Changing a nanobody against an ABM domain protein

We start with a nanobody of 118 residues, which meets an ABM domain-containing protein from Sistotremastrum mainly through its CDR3 loop. The structures and outcomes here are all computed predictions, and none comes from an experiment.

Here is the target: MSASPKKIGGRFTLVAKIIAKAGKEQDVAKYLNAVRLSAISDKEPNCYTYRVNQFQNTFVIFEEYENPEALKFHSQQPDFQAWSKQIPNLVEGTPEVHFFKEQTSKL

And here is the starting nanobody: QVQLVESGGGLVQAGGSLRLSCAASGSTFSDYLMGWYRQAPGKQRDFLAVITTDGSTAYADSVKGRFTISRDNAKNTAYLQMNSLKVEDTAVYYCAAAEYGPYSPAYWGQGTQVTVSS

Predicted complex (target, then binder):
């Protein structure tokens, strides 16, 4: 099961892996791009990174937030809500989501 | 911490109905989005339905119109009403709880078997 970002405290990164259902890859890409454009805009000042990567049906999203409240705010945005309502129709299985503390050592 | 226990599964004839329950214990139930998923043998777990903290719902197309998710915050329980059941609905059904949207469930139940016979 995915860990909660509350266990990290403060700024955190998130990696999500999503498998599009066969033939739904372009729809997934379209919704995720709308979410990305909202996330990198001035609407979400506490989302620092939102990068969508794709290979075939596999999408990996790398995200960074100031705190868990920034992620909650992200989840309330109109483009995220629209994406969330499509997940049951577009995504195979369950999204994988993992939370991390960025390693900041210069070594 | 939230602990989730599903109940209400069983054997039912095609065209029939079942209501699944997901009892939550531990933390404040009203703070979580509640979802229902299913997994047939040899297949990945599929998302079926979600109900938000304010009662908004969304459904997979395969169950829309036949399945209804609901919640009773006073009883710390989520429900899945399943009508017009088909043999293809045979699976283990899971409930899940999430804080941050339907793609990041933090807690899962153990599952309850639903078997639909023709």
């Amino acid at each position: 099961m995915s860990a909660s970002p509350k266990k990290i405290g403060g700024r955190f990164t998130l990696v999500a892996k999503i498998i599009a259902k066969a033939g739904k890859e372009q729809d997934v890409a379209k919704y995720l791009n709308a979410v990305r454009l909202s996330a990198i805009s001035d609407k979400e000042p506490n989302c620092y990174t939102y990068r969508v990567n794709q290979f075939q049906n596999t999408f990996v999203i790398f995200e960074e937030y100031e705190n868990p409240e920034a992620l909650k705010f992200h989840s309330q945005q109109p483009d995220f809500q629209a994406w969330s309502k499509q997940i049951p129709n577009l995504v195979e299985g369950t999204p994988e989501v993992h939370f991390f503390k960025e390693q900041t050592s210069k070594l | 911490q939230v602990q989730l226990v599903e109940s209400g599964g069983g054997l039912v004839q095609a065209g029939g109905s079942l209501r699944l329950s997901c009892a939550a214990s531990g933390s404040t139930f009203s703070d979580y989005l509640m979802g229902w998923y299913r997994q047939a043998p040899g297949k990945q777990r599929d998302f079926l339905a979600v109900i938000t903290t304010d009662g908004s719902t969304a459904y997979a197309d395969s169950v829309k119109g036949r399945f209804t998710i609901s919640r009773d915050n006073a009883k710390n329980t989520a429900y899945l009403q399943m009508n017009s059941l088909k043999v293809e609905d045979t699976a283990v059904y899971y409930c899940a709880a999430a804080e941050y949207g339907p793609y990041s469930p933090a807690y899962w139940g153990q599952g309850t078997q639903v078997t639909v016979s023709s």

Numbering runs sequentially along each chain, without an antibody scheme. In CDR3, E99 forms a salt bridge with target K6, and Y100 lies against the target's helical residues P5, P68, L71 and K72. The binder's P102 meets target S84, and its Y103 meets target I87 and P95. Outside that loop, F47, A58 and D61 touch target P88, K85 and N89, respectively. Each round alters the best design so far, which we call the reference.

We begin with S to A at position 104, in CDR3, and the binder is predicted to bind about as well as before. Serine grazes target V97 and alanine sits more snugly against it, apparently too small a difference to matter here. We keep the starting design.

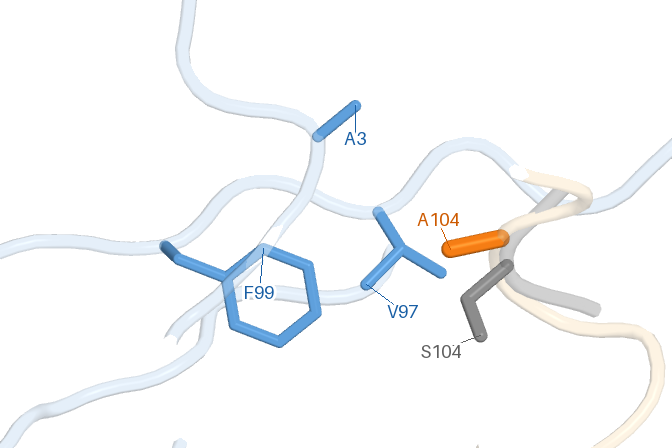
S to A at 104 near target A3, V97 and F99, with the old side chain gray, the new one orange and target residues blue. These views use one predicted model apiece and draw its polar contacts as dashes; the text goes by what most predictions agree on, which may be fewer bonds.

Next comes Y to N at position 100, which, per the model, probably lowers affinity. Tyrosine spreads across target P5, P68, L71 and K72, whereas the asparagine variant cannot be placed reliably. A short polar side chain is likely a poor cover for that largely nonpolar patch.

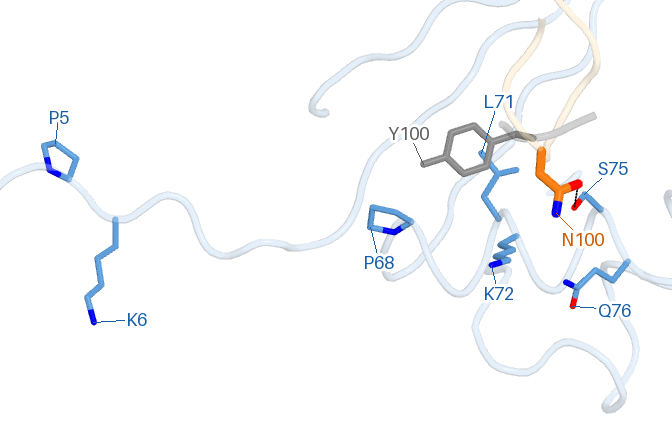
Y to N at 100, with target P5, P68, L71 and K72.

Y to G at position 100 seems to hurt predicted binding. Again the model finds no dependable arrangement. Glycine removes the side chain and loosens the loop, and either could contribute.

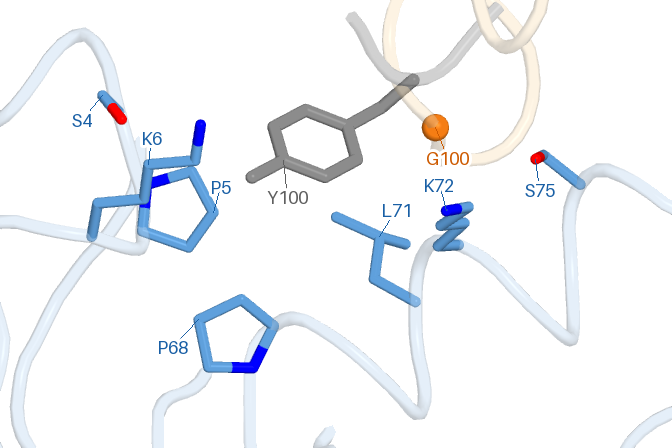
Y to G at 100, with target P5, K6, L71 and K72.

With Y to W at position 100 and P to A at position 102, the binder is expected to bind worse. The placement becomes uncertain, so we cannot follow the tyrosine's contacts or the proline's contact with target S84. Tryptophan may fit poorly, or the loop may miss proline's stiffness. The reference stays.

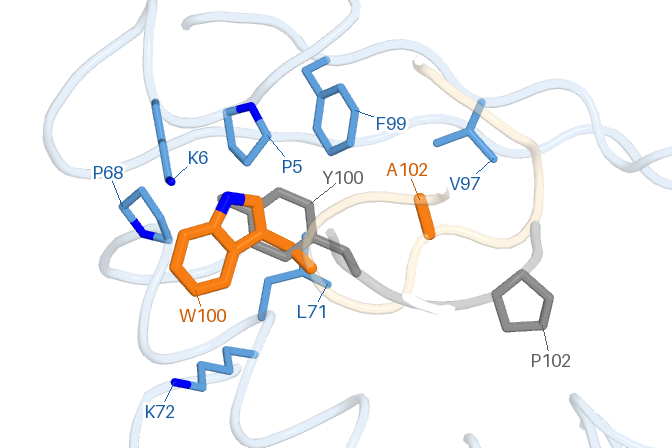
Y to W at 100 and P to A at 102, with target P5, P68, L71 and V97.

Y to H at position 103 probably leaves modelled affinity about where it is. Histidine retains tyrosine's contacts with target I87 and P95 and adds F80. A smaller ring seems adequate in this pose, but we do not adopt it.

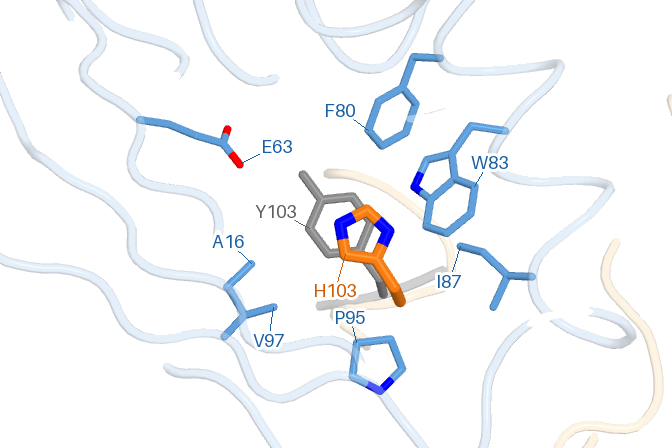
Y to H at 103, with target F80, I87 and P95.

Now take G to N at position 101 with A to Q at position 106, both in CDR3. The pair seems to help predicted binding greatly. Where glycine only brushed target F80, asparagine rests against it and hydrogen bonds to target S84. Glutamine bonds to the backbone of target A3, where alanine had no lasting contact.

The binder also shifts: E99 gains a hydrogen bond to target S4, Y103 leaves target P95 and picks up K85, and S104 takes over P95. Two new polar anchors may explain the gain, though we cannot divide the credit. Both changes enter the reference.

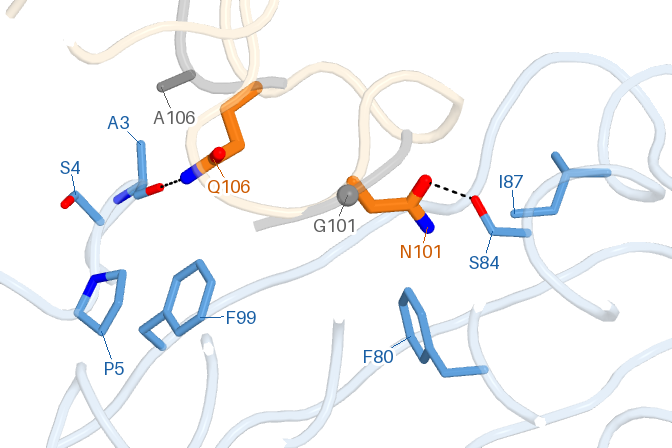
G to N at 101 and A to Q at 106, with target A3, F80 and S84.

As for E to D at position 99 with N to G at position 101, the binder is predicted to bind far worse. The shorter acid loses the bond to target S4 and only skims K72 and S75. Glycine gives up the bond to target S84 and most of the contact with F80. The pose moves, taking Y103 off target S84 and K85. Both shortened side chains plausibly contribute.

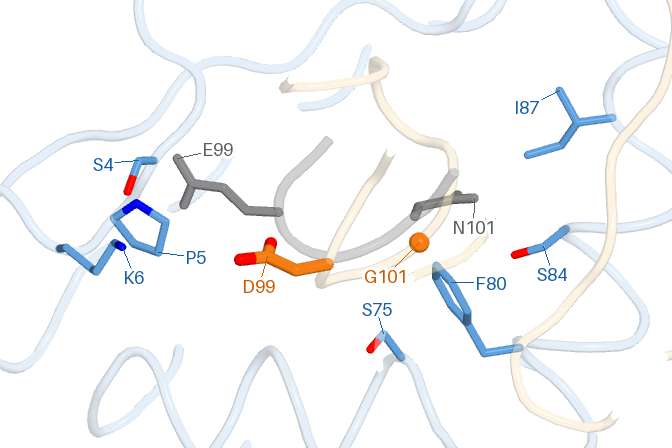
E to D at 99 and N to G at 101, with target S4, F80 and S84.

Y to A at position 103 with P to D at position 105 probably lowers affinity in the model. Tyrosine covers target S84, K85, I87 and P88, while alanine reaches only P95. Aspartate loses proline's contact with target T94. The binder shifts, and a new salt bridge from its D31 to target K72 apparently cannot repay the lost packing.

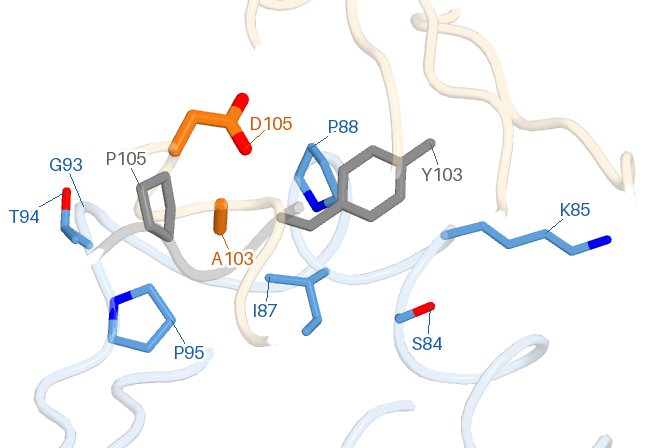
Y to A at 103 and P to D at 105, with target K85, I87, P88 and T94.

N to F at position 101 seems not to matter for predicted binding. Phenylalanine gives up the bond to target S84 but reaches L14, L71, S75 and V97 as well as F80. Meanwhile, the binder's F47 and Y103 lose contacts. Gains and losses may cancel, and asparagine stays.

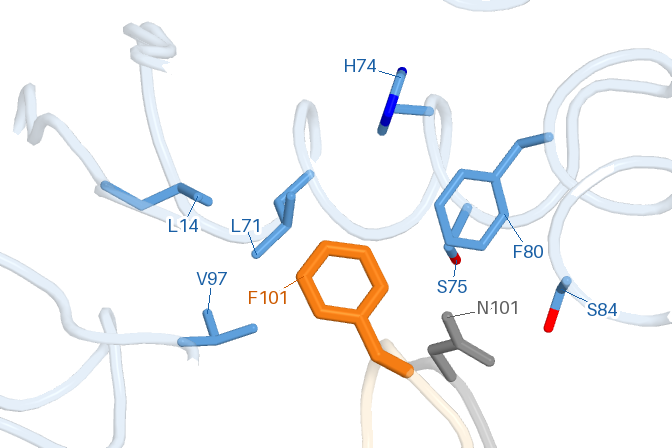
N to F at 101, with target L14, L71, F80 and S84.

With E to L at position 99, the binder is expected to bind worse. Leucine touches target S4 and the target's own F99, but its side chain cannot hydrogen bond, and the binder's Q106 also loses its bond to target A3. This end of the interface appears to prefer polar partners.

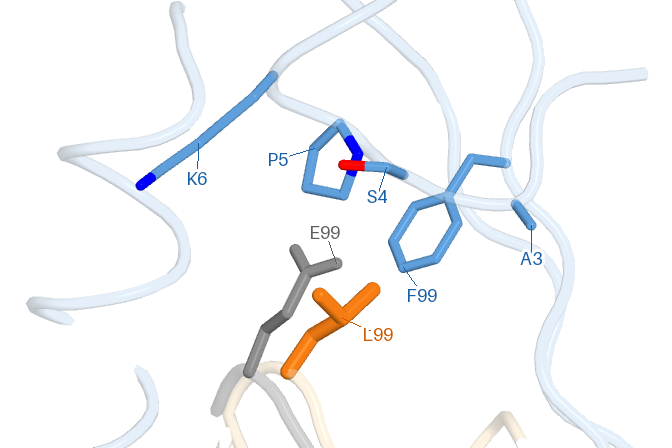
E to L at 99, with target A3, S4 and F99.

We return to S to A at position 104, and on this reference the model says it probably boosts affinity. Both residues touch target P95, so the contacts do not explain the gain, although a methyl group may suit proline better than a hydroxyl does. We keep alanine, and note that a change's effect can depend on its background.

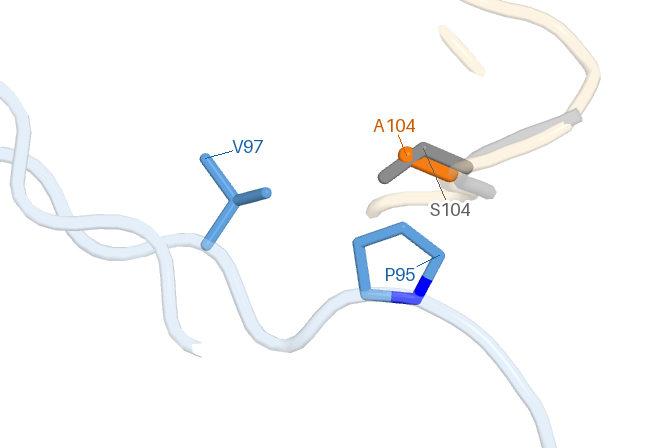
S to A at 104, with target P95 and V97.

L to H at position 33, in CDR1, seems to help predicted binding. Leucine has no persistent contact, and histidine just reaches target K72. The binder's E99, however, regains its salt bridge with target K6 and adds a backbone hydrogen bond to K72. The benefit may be indirect, and histidine is carried forward.

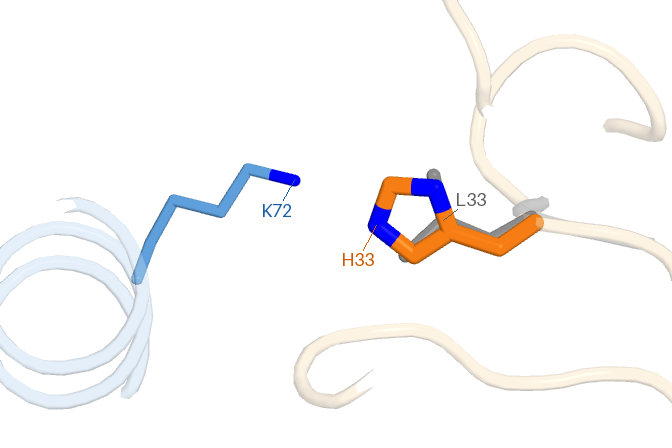
L to H at 33, with target K72.

With T to E at position 52, in CDR2, and A to Y at position 104, the binder is predicted to bind better. Neither residue at 52 holds a contact. Tyrosine extends beyond target P95 to F80, I87 and V97, and hydrogen bonds to W83. The binder's Y100 gains a backbone bond to target S75, while E99 loses its bonds to target S4 and K72. Filling that hydrophobic patch is an attractive explanation, but tyrosine is not tested alone. We keep both.

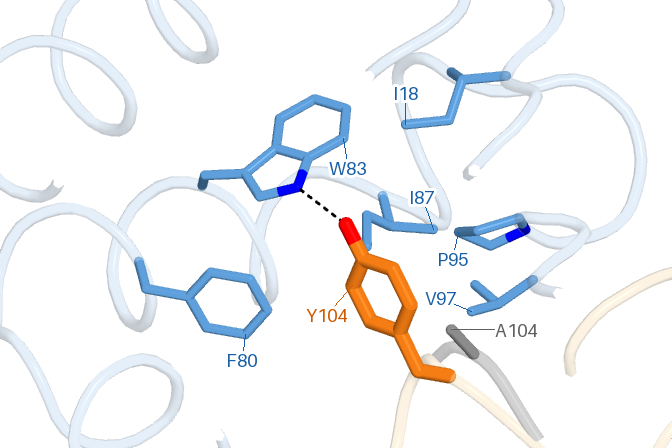
A to Y at 104, with target F80, W83, I87, P95 and V97.

Y to D at position 103 with Y to F at position 107, in CDR3, probably lowers modelled affinity sharply. The tyrosines contact the target's S84 to P88 stretch and A3, respectively, and without them no trustworthy pose emerges. A small charged group beside target I87 and P88 is the likelier problem, though neither change is isolated.

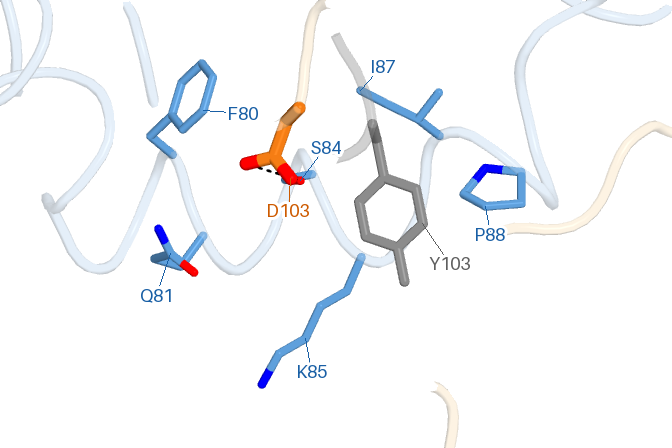
Y to D at 103, with target S84, K85, I87 and P88.

Y to R at position 100 with Q to H at position 106 seems to hurt predicted binding badly. Arginine retains target P5 and L71 but loses K72 and the backbone bond to S75, and its charge may sit poorly near the target's lysines. Histidine drops the bond to target A3 and only brushes that region.

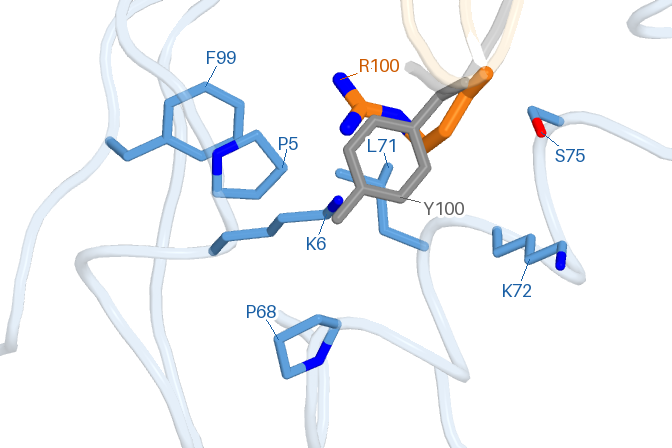
Y to R at 100, with target P5, K6, L71, K72 and S75.

As for Y to F at position 104 with P to Q at position 105, the binder is expected to bind worse. Phenylalanine still finds hydrophobic partners, now including target A16 and I18, but loses F80 and the bond to W83. Glutamine leaves target T94 and hardly reaches V97. The missing hydroxyl or the missing proline could be responsible.

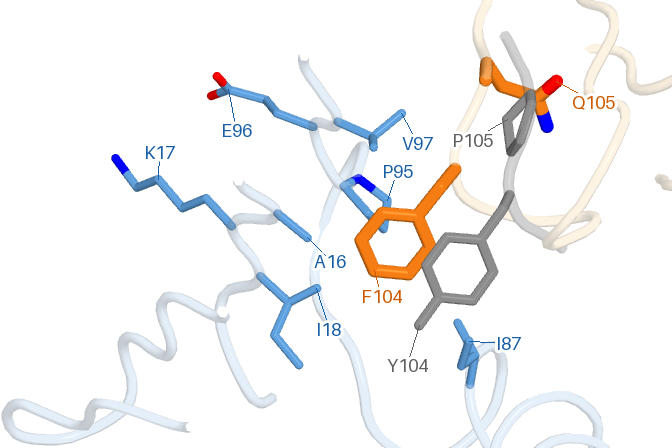
Y to F at 104 and P to Q at 105, with target A16, I18, I87 and V97.

E to Y at position 99 with Y to W at position 104 probably lowers computed affinity a great deal. Tyrosine trades the salt bridge with target K6 for contacts along P5, P68, L71 and K72, the patch Y100 occupies. Tryptophan reaches target A16 and I18 but loses F80 and the W83 bond. The binder shifts and its framework loses contacts, suggesting that the extra bulk displaces it. The reference stands.

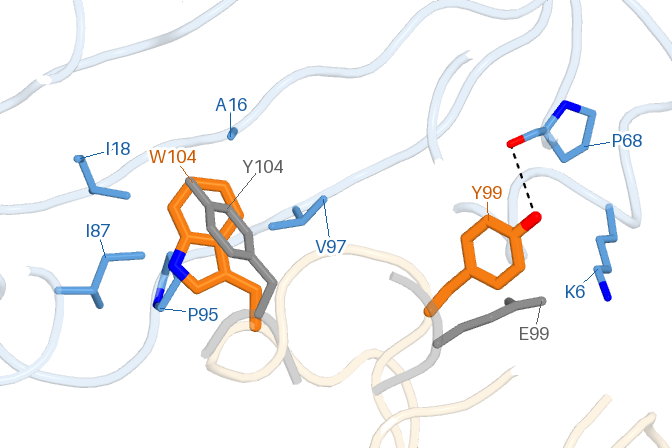
E to Y at 99 and Y to W at 104, with target K6, I18, P68 and I87.

The best design overall carries H33, E52, N101, Y104 and Q106. It has a confidently modelled interface and is predicted to bind far better than the start.

Its sequence is: QVQLVESGGGLVQAGGSLRLSCAASGSTFSDYHMGWYRQAPGKQRDFLAVIETDGSTAYADSVKGRFTISRDNAKNTAYLQMNSLKVEDTAVYYCAAAEYNPYYPQYWGQGTQVTVSS

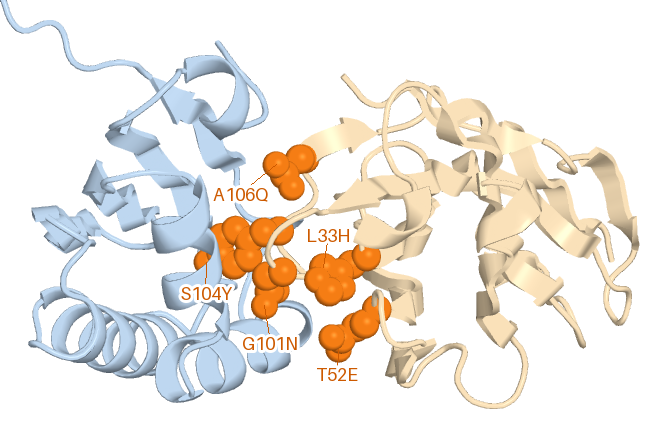
The final complex, with the target pale blue, the binder pale orange and side chains that differ from the start as orange spheres.

So what does this target want? The predictions favor a CDR3 with three well-placed rings: Y100 against target P5, L71 and K72, Y103 along the helix from target S84 to P88, and Y104 among target F80, I87, P95 and V97, bonding to W83. Around them they favor glutamate at 99 for target K6, asparagine or phenylalanine at 101 for target F80, and glutamine at 106 for the backbone of target A3. Histidine at 33 appears to support the loop, while the binder's P105, Y37 and W108 gather around target T94 and its F47 meets target P88.

The predictions argue against replacing Y100 or E99 and, on the evidence of paired changes, against small or acidic residues at 103, removing proline at 105, or losing the hydroxyl at 104. Extra contact alone is not enough, and the favored designs combine hydrophobic fit with polar anchors.